Researcher: The target is a putative bacterial transcriptional regulator, with the sequence: MDKSTIEDQEKVHICSSEFVVAVRDTLNVISGKWKLPIIGSLCYGKKRFKDLENDIPKITPRMLSKELKELELNSIITRTVYDTTPVTVEYELTPSGRKIRELLDAMVKWGLQHRETVMHAEK

The starting minibinder is: SIEEEYQGLAIFIMAAIVSGNVELSEKLIKRLEELLKEHPNEDAEDLLEIFKNFLEKVKEEKRKNQ

Co-folded model of the target and the binder:
Amino acid sequence: MDKSTIEDQEKVHICSSEFVVAVRDTLNVISGKWKLPIIGSLCYGKKRFKDLENDIPKITPRMLSKELKELELNSIITRTVYDTTPVTVEYELTPSGRKIRELLDAMVKWGLQHRETVMHAEK
Amino acid sequence: SIEEEYQGLAIFIMAAIVSGNVELSEKLIKRLEELLKEHPNEDAEDLLEIFKNFLEKVKEEKRKNQ
């Protein structure tokens, strides 16, 4: 085991770190109690903070703010400040965030097929 | 596990709602209600309220677009 073997392990480690981050980001988007409802609301158009709050019963402003910051850090949503009087802040899905629709469609397709399998097994 | 079942069902319900599939959404929400009767879970009860609210809005938007 020499220098080149160490470099190969470092490259694998780097790729694993990027993969882990990508998987973590995906899980954060689809496994959280609040993130999917937020994304779901934004699928219907741009929203202000209050609109999101109204769409999602039981979410607190503190939790909504936290979730929006995480979604923004993951490039799922964008926050736009408009130079109006008073200042307007809107949230919307990024192009990457809108592609989550394809993920959701695949999950629905798989789920319908799986449910059909379970239903037939019980019959 | 039951916790995994709630997480999976919640994802399917939200996906069905976003897809505009009202019939599937209602069936999955009924399934969630059945699970909650047997295995109470505070987070899943909150999600149930959220899903019903979203589905109501989807139904209202479809009526307006007729």

Modeller: All structures and binding effects here are computed, not measured.

Researcher: The first trial changes the binder's Phe12 to Tyr, Leu47 to Ile and Glu49 to Gln. What do the original residues touch?

Modeller: On the target, Phe12 rests against Met107 and Gly111, Leu47 against Lys33, and Glu49 against Pro57 while pairing with Lys58. The variant ranks lower than the baseline, our best design so far, and has no reliable pose. Losing the glutamate's charge may contribute.

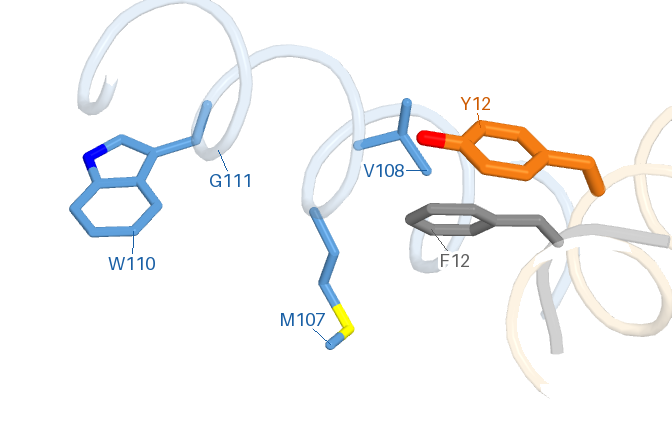
Phe12 to Tyr near target Met107 and Gly111, with the old side chain gray, the new one orange and target residues blue. Only one of the repeated predictions is pictured each time, with dashes for its possible hydrogen bonds; only those that persist from model to model count as bonds in the text.

Researcher: What about Ile11 to Tyr with Phe54 to Tyr?

Modeller: Ile11 meets target Leu36 and Met107, while Phe54 covers target Pro37, Ser41, Asp55 and Ile56. The predicted effect is strongly negative, and the binder cannot be placed confidently. Extra bulk or a buried hydroxyl could be responsible.

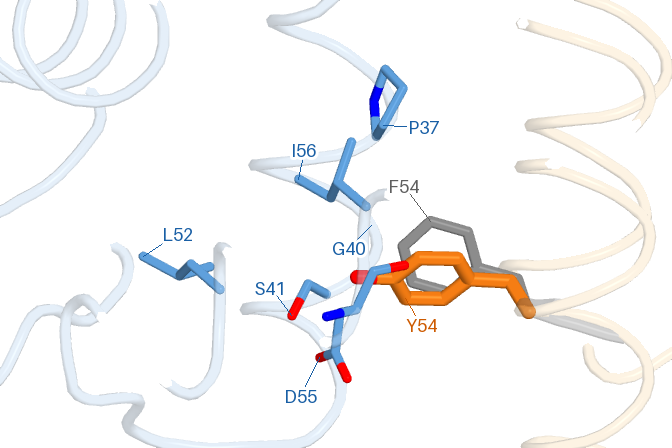
Phe54 to Tyr, overlaid on the baseline pose near target Pro37, Ser41 and Ile56.

Researcher: And Asp43 to Gln with Leu47 to Trp?

Modeller: Both lie against target Lys33, Asp43 forming a salt bridge. The ranking is essentially unchanged. Both replacements still touch Lys33, and Trp47 hydrogen-bonds to its backbone, perhaps offsetting the lost bridge. We keep the baseline.

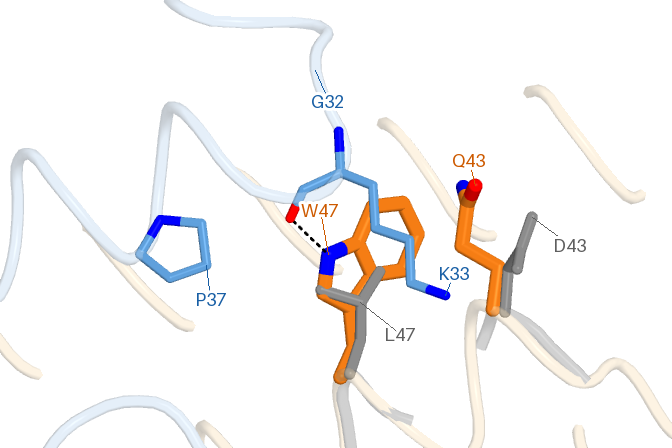
Leu47 to Trp and Asp43 to Gln beside target Lys33.

Researcher: How do Ile11 to Val, Met14 to Arg and Ile50 to His fare?

Modeller: Ile11 and Met14 share target Leu36, and Ile50 nestles among target Trp34, Pro37, Ile56 and Pro57. The set is predicted to diminish binding sharply, leaving the pose uncertain. Arginine and histidine probably suit these greasy surfaces poorly.

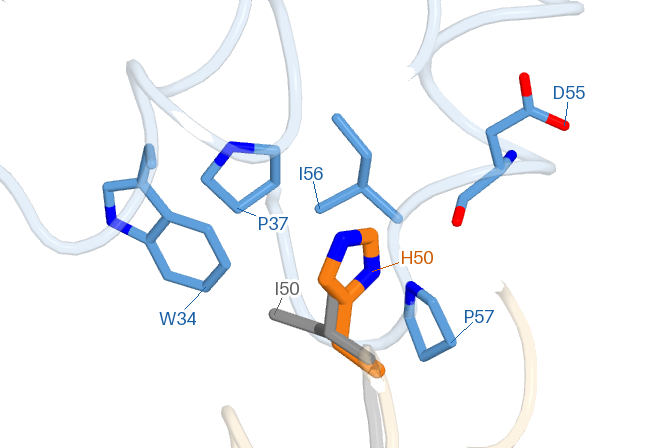
Ile50 to His, overlaid on the baseline pose among target Trp34, Pro37, Ile56 and Pro57.

Researcher: Take Ile17 to Arg with Asp46 to Tyr.

Modeller: Ile17's backbone hydrogen-bonds to target Tyr44, and Asp46 pairs with target Lys33 and Lys58. This ranks far lower, without a dependable pose. Tyrosine cannot balance the lysines' charge, a plausible cost.

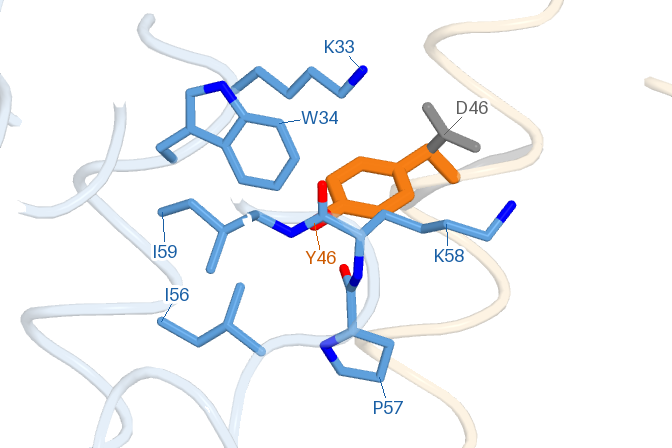
Asp46 to Tyr, overlaid on the baseline pose near target Lys33 and Lys58.

Researcher: What happens with Phe12 to Tyr, Ser19 to Ala and Asn53 to Lys?

Modeller: Phe12 sits by target Met107 and Gly111. Ser19 hydrogen-bonds to target Asp105, and Asn53 to the backbone of target Asp55, alongside Pro57. The predicted effect is neutral, so the baseline stays. Tyr12 shifts to target Val108, Ala19 only grazes Asp105, and Lys53 bonds to target Asn54's backbone, while binder Val58 leaves target Tyr44. Gains and losses may cancel.

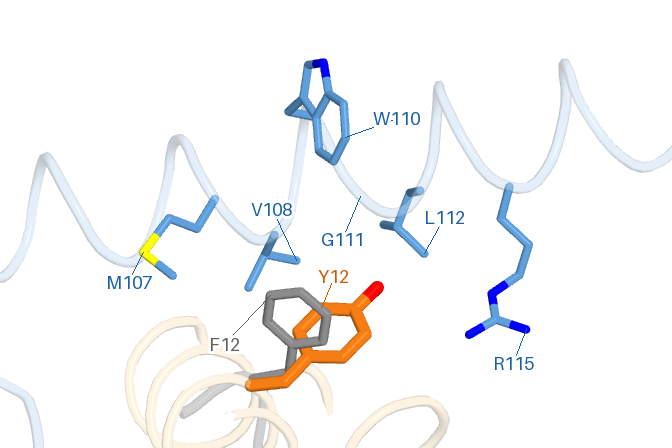
Phe12 to Tyr near target Met107, Val108 and Gly111.

Researcher: And Ala15 to Lys, Asn53 to Lys and Lys57 to Glu?

Modeller: Ala15 tucks against target Leu104, while Asn53 and Lys57 engage target Asp55, the lysine through a salt bridge. The predicted effect is heavily negative, and no clear pose emerges. Lys53 is tolerated in the previous trial, so suspicion falls on crowding by Lys15 or repulsion between Glu57 and Asp55.

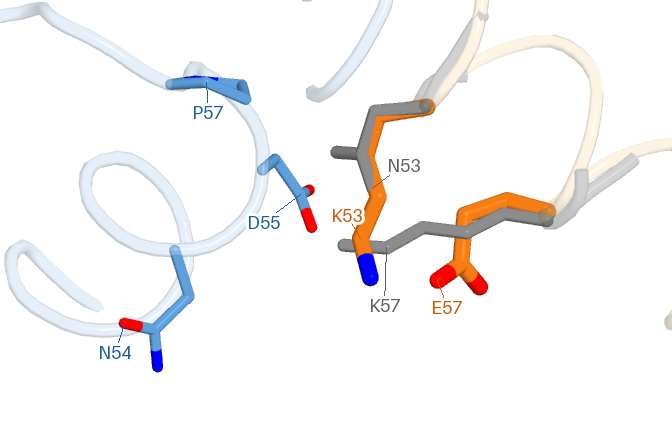
Asn53 to Lys and Lys57 to Glu, overlaid on the baseline pose near target Asn54, Asp55 and Pro57.

Researcher: How about Glu49 to Val, Asn53 to Phe and Phe54 to Tyr?

Modeller: Glu49 and Asn53 flank target Pro57, making polar links to Lys58 and Asp55, and Phe54 lies on target Pro37. The variant ranks much lower and its placement is unresolved. Removing those polar links may hurt, though Tyr54 is again a suspect.

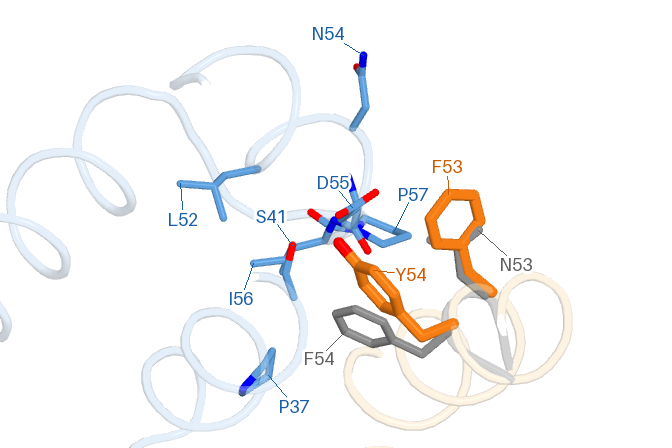
Phe54 to Tyr and Asn53 to Phe, overlaid on the baseline pose near target Pro37, Asp55 and Pro57.

Researcher: Consider Ala15 to Ser, Asn53 to Gln and Phe54 to Asp.

Modeller: Their target partners include Leu104 for Ala15, Pro57 for Asn53, and Pro37 and Asp55 for Phe54. These mutations are predicted to diminish binding greatly, with no trustworthy pose. Asp54 would put negative charge beside target Asp55 and strip away nonpolar cover.

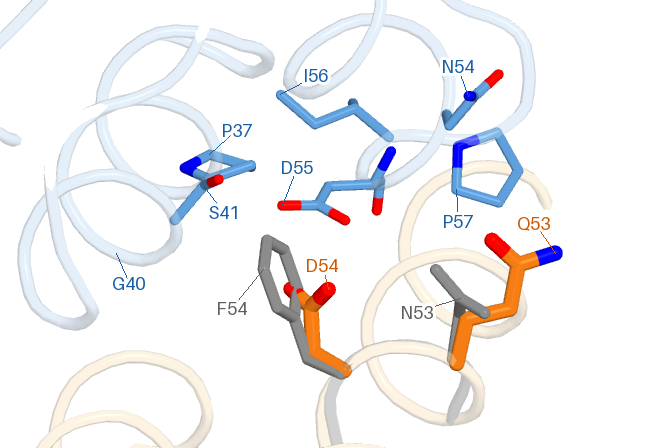
Phe54 to Asp and Asn53 to Gln, overlaid on the baseline pose near target Pro37, Asp55 and Pro57.

Researcher: What do Ile11 to Val and Phe54 to Val do?

Modeller: Ile11 reaches target Leu36 and Met107, and Phe54 spans target Pro37 to Ile56. The pair ranks lower, with the docking uncertain. Valine may be too short at either site.

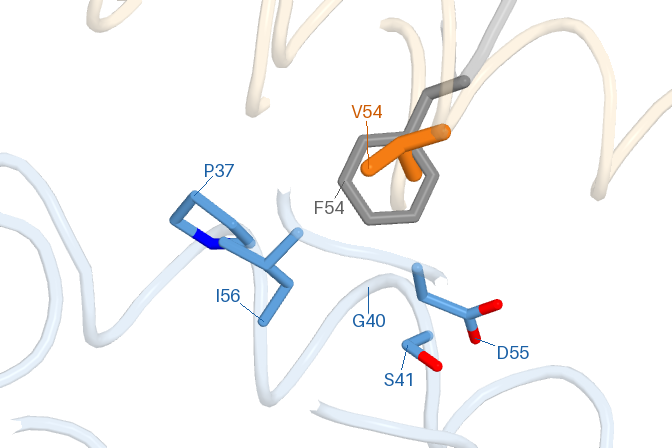
Phe54 to Val near target Pro37, Ser41 and Ile56.

Researcher: And Ser19 to Lys with Phe54 to Leu?

Modeller: Ser19 hydrogen-bonds to target Asp105, and Phe54 touches target Pro37, Ser41, Asp55 and Ile56. Together the mutations are predicted to boost binding, and both enter the baseline. Lys19 forms a salt bridge with Asp105, and Leu54 keeps the old partners except Ile56. Binder Lys57 settles against Asp55, while binder Leu24 leaves target Leu112. Charge pairing and a compact nonpolar fit could each help.

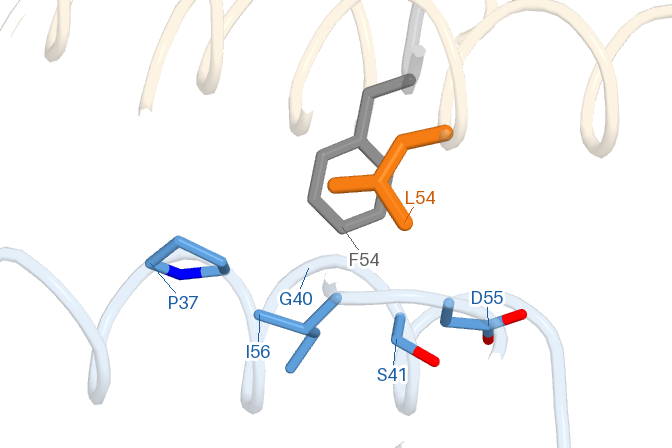
Phe54 to Leu near target Pro37, Ser41 and Asp55.

Researcher: From there, what about Asp46 to Glu with Lys57 to Gly?

Modeller: Asp46 bridges target Lys33 and Lys58, and Lys57 pairs with target Asp55. The predicted effect is negative. Glu46 stays paired with Lys33 but merely touches Lys58, which also loses its bridge to binder Glu49. Gly57 makes no lasting contact. Weaker charge pairing is a likely cause, and glycine may loosen the helix.

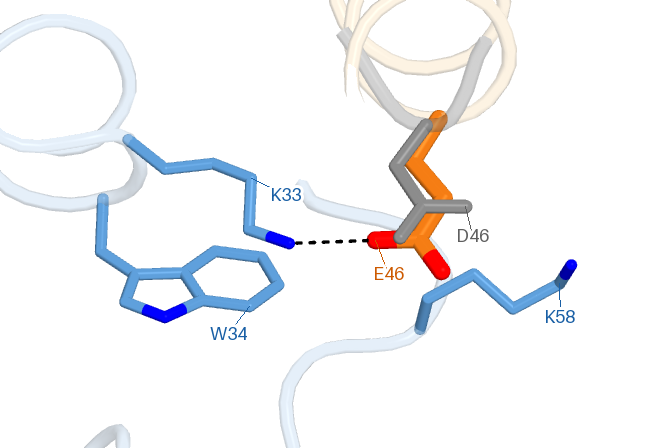
Asp46 to Glu near target Lys33 and Lys58.

Researcher: How do Ala10 to Tyr, Phe12 to Trp and Ala15 to Gly compare?

Modeller: In this baseline, Ala10 has no steady partner, Phe12 touches target Val108, and Ala15 target Leu104. The variant ranks higher, and all three mutations carry forward. Trp12 spreads across target Val108, Gly111 and Leu112. Gly15 just brushes Leu104 and Val108, binder Met14 gains Leu104, and Tyr10 stays unengaged. A broader ring beside a smaller neighbour may seat the helix better, though their contributions cannot be separated.

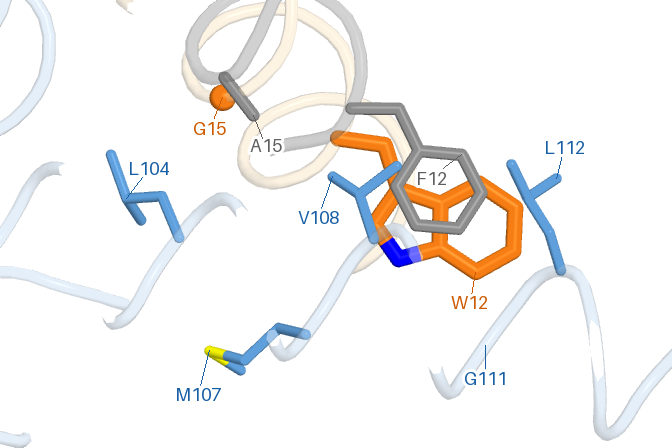
Phe12 to Trp and Ala15 to Gly near target Leu104, Val108, Gly111 and Leu112.

Researcher: What about Lys19 to Gly with Leu54 to Met?

Modeller: Lys19 now pairs with target Glu102 and leans on Asp105, while Leu54 meets target Pro37 and Asp55. This ranks far below the baseline. Gly19 scarcely reaches the target, and Met54 trades Asp55 for Gly40 and Ser41. Binder Leu24 displaces Trp12 as the contact for target Leu112, and binder Met14 loses target Leu104. The missing salt bridge and shifted packing probably both matter.

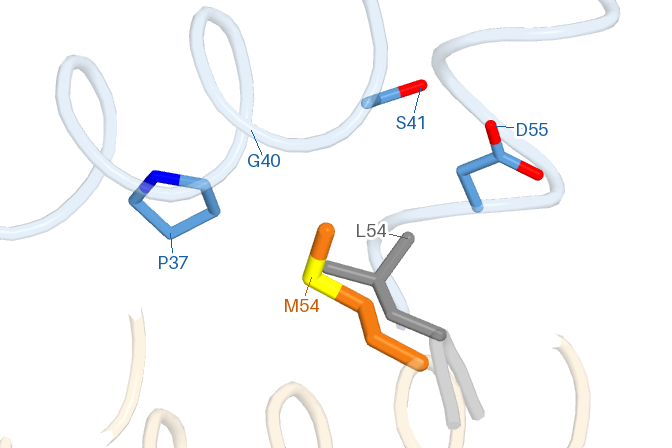
Leu54 to Met near target Pro37, Gly40, Ser41 and Asp55.

Researcher: And Ile11 to Tyr with Ile17 to Met?

Modeller: Ile11 now touches target Ile30 and Met107, and Ile17's backbone bonds to target Tyr44. The pair is predicted to diminish binding. Met17 keeps that bond, Tyr11 adds Leu36 and a hydrogen bond to Ile30's backbone, and Tyr10 engages the target. However, the binder's Gln7, Trp12 and Met14 lose target Ile30, Gly111 and Leu104, respectively. The larger ring may nudge the helix out of place.

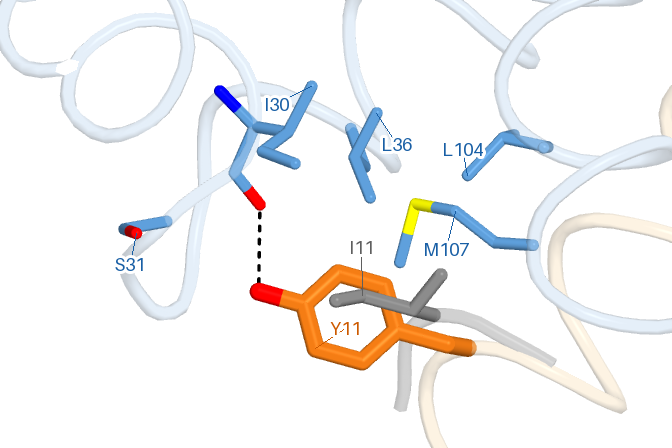
Ile11 to Tyr near target Ile30, Leu36 and Met107.

Researcher: Take Val18 to Leu, Asp46 to Phe and Ile50 to Leu.

Modeller: Val18 fits against target Gly40, Cys43 and Arg101, Asp46 between target Lys33 and Lys58, and Ile50 in the target's Trp34 patch. The predicted effect is markedly negative, with no convincing pose. Lost charge pairing or altered side-chain shapes could explain it.

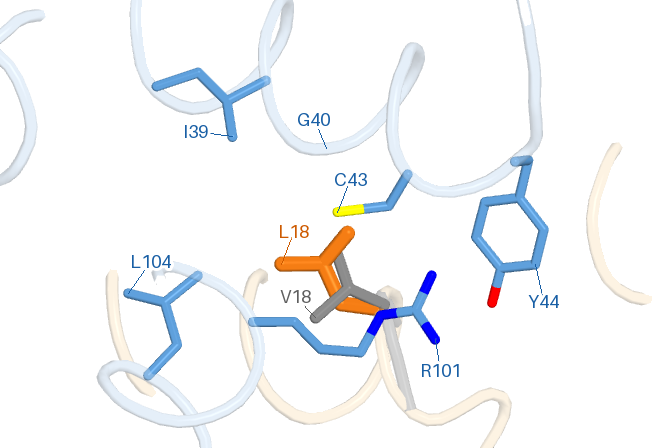
Val18 to Leu, overlaid on the baseline pose near target Gly40, Cys43 and Arg101.

Researcher: What about Val18 to Tyr with Asn53 to His?

Modeller: Val18 occupies that same site, and Asn53 bonds to the backbone of target Asn54 and Asp55. The design ranks much lower. Tyr18 extends to target Leu36, Ile39 and Leu104 and adds hydrogen bonds, while binder Met14 loses Leu104. His53 keeps the Asn54 bond but only rests on Asp55. Crowding is possible, but the contacts do not explain so large a drop.

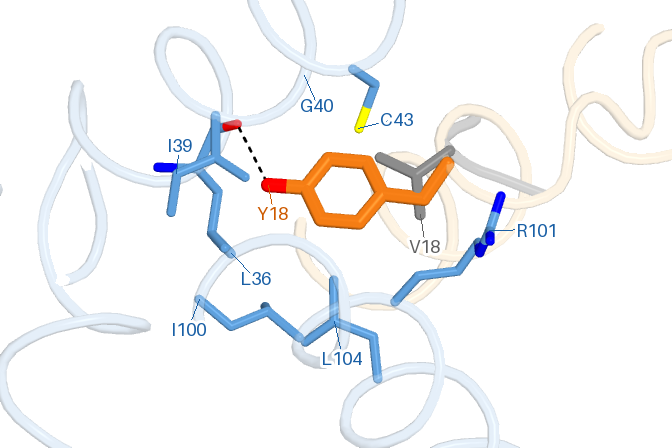
Val18 to Tyr near target Leu36, Gly40, Cys43, Arg101 and Leu104.

Researcher: And Asp46 to Ala with Lys57 to Tyr?

Modeller: Asp46 pairs with target Lys33 and Lys58, and Lys57 with target Asp55. The change is predicted to diminish binding severely, and the pose is undetermined. Neither replacement can form a salt bridge, which is the likely reason.

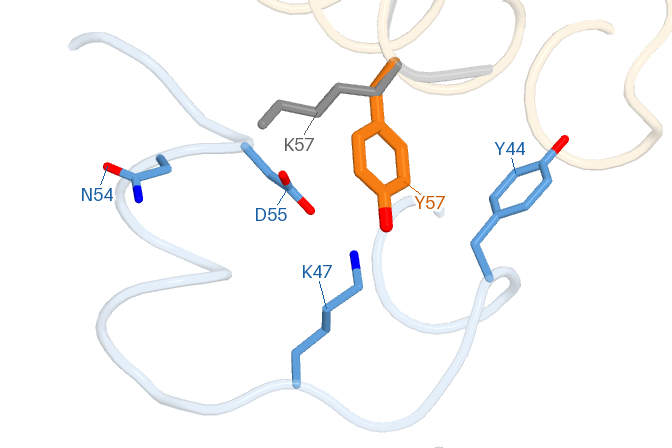
Lys57 to Tyr, overlaid on the baseline pose near target Asn54 and Asp55.

Researcher: How do Ile17 to Trp and Val58 to Tyr fare?

Modeller: Both positions meet target Tyr44, Ile17 through its backbone and Val58 by packing. The variant ranks far lower and lacks a credible pose. The large rings may crowd Tyr44.

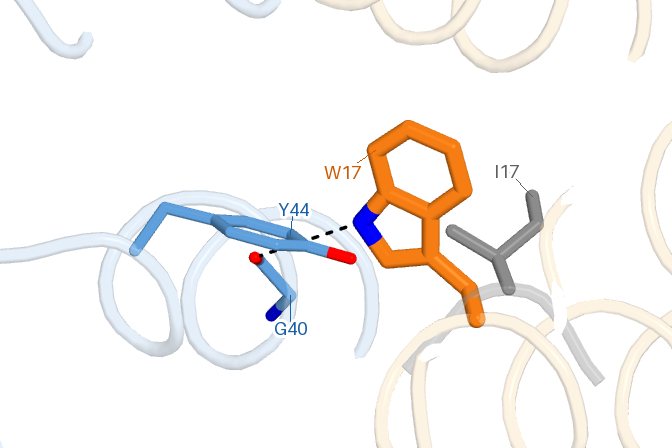
Ile17 to Trp near target Gly40 and Tyr44.

Researcher: Which design is best overall?

Modeller: The one carrying Ala10 to Tyr, Phe12 to Trp, Ala15 to Gly, Ser19 to Lys and Phe54 to Leu. It ranks far higher than the start, with a confidently predicted interface: SIEEEYQGLYIWIMGAIVKGNVELSEKLIKRLEELLKEHPNEDAEDLLEIFKNLLEKVKEEKRKNQ

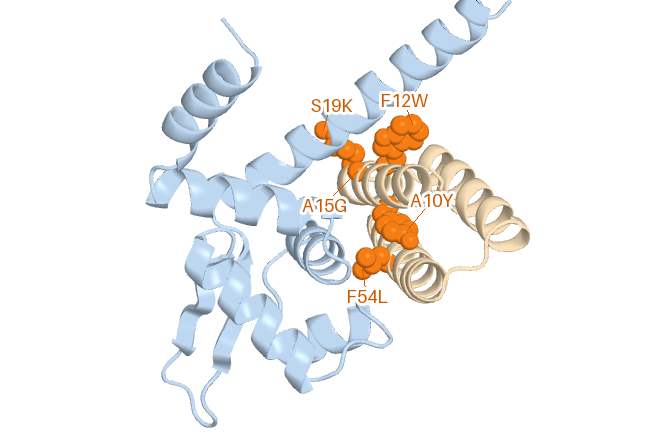
The final complex, with the target pale blue, the binder pale orange and the changed side chains as orange spheres.

Researcher: So what does this target want from a binder?

Modeller: Mutations come in groups, so single preferences are inferred. On the binder's first helix, the predictions favor nonpolar Ile11 and Met14, broad Trp12 with tiny Gly15 near target Val108, compact Val18, and positive Lys19 facing target Glu102 and Asp105. On its third helix, they favor aliphatic Ile50 and Leu54 over target Pro37, acidic Asp46 and Glu49 toward the target's lysines, a hydrogen-bonding side chain at 53, and Lys57 opposite target Asp55.

They disfavor putting charged or polar groups on the nonpolar patches, removing the charges at 46 and 57, and adding bulky rings at 11 or 18 or around target Tyr44, even where a ring brings extra contacts.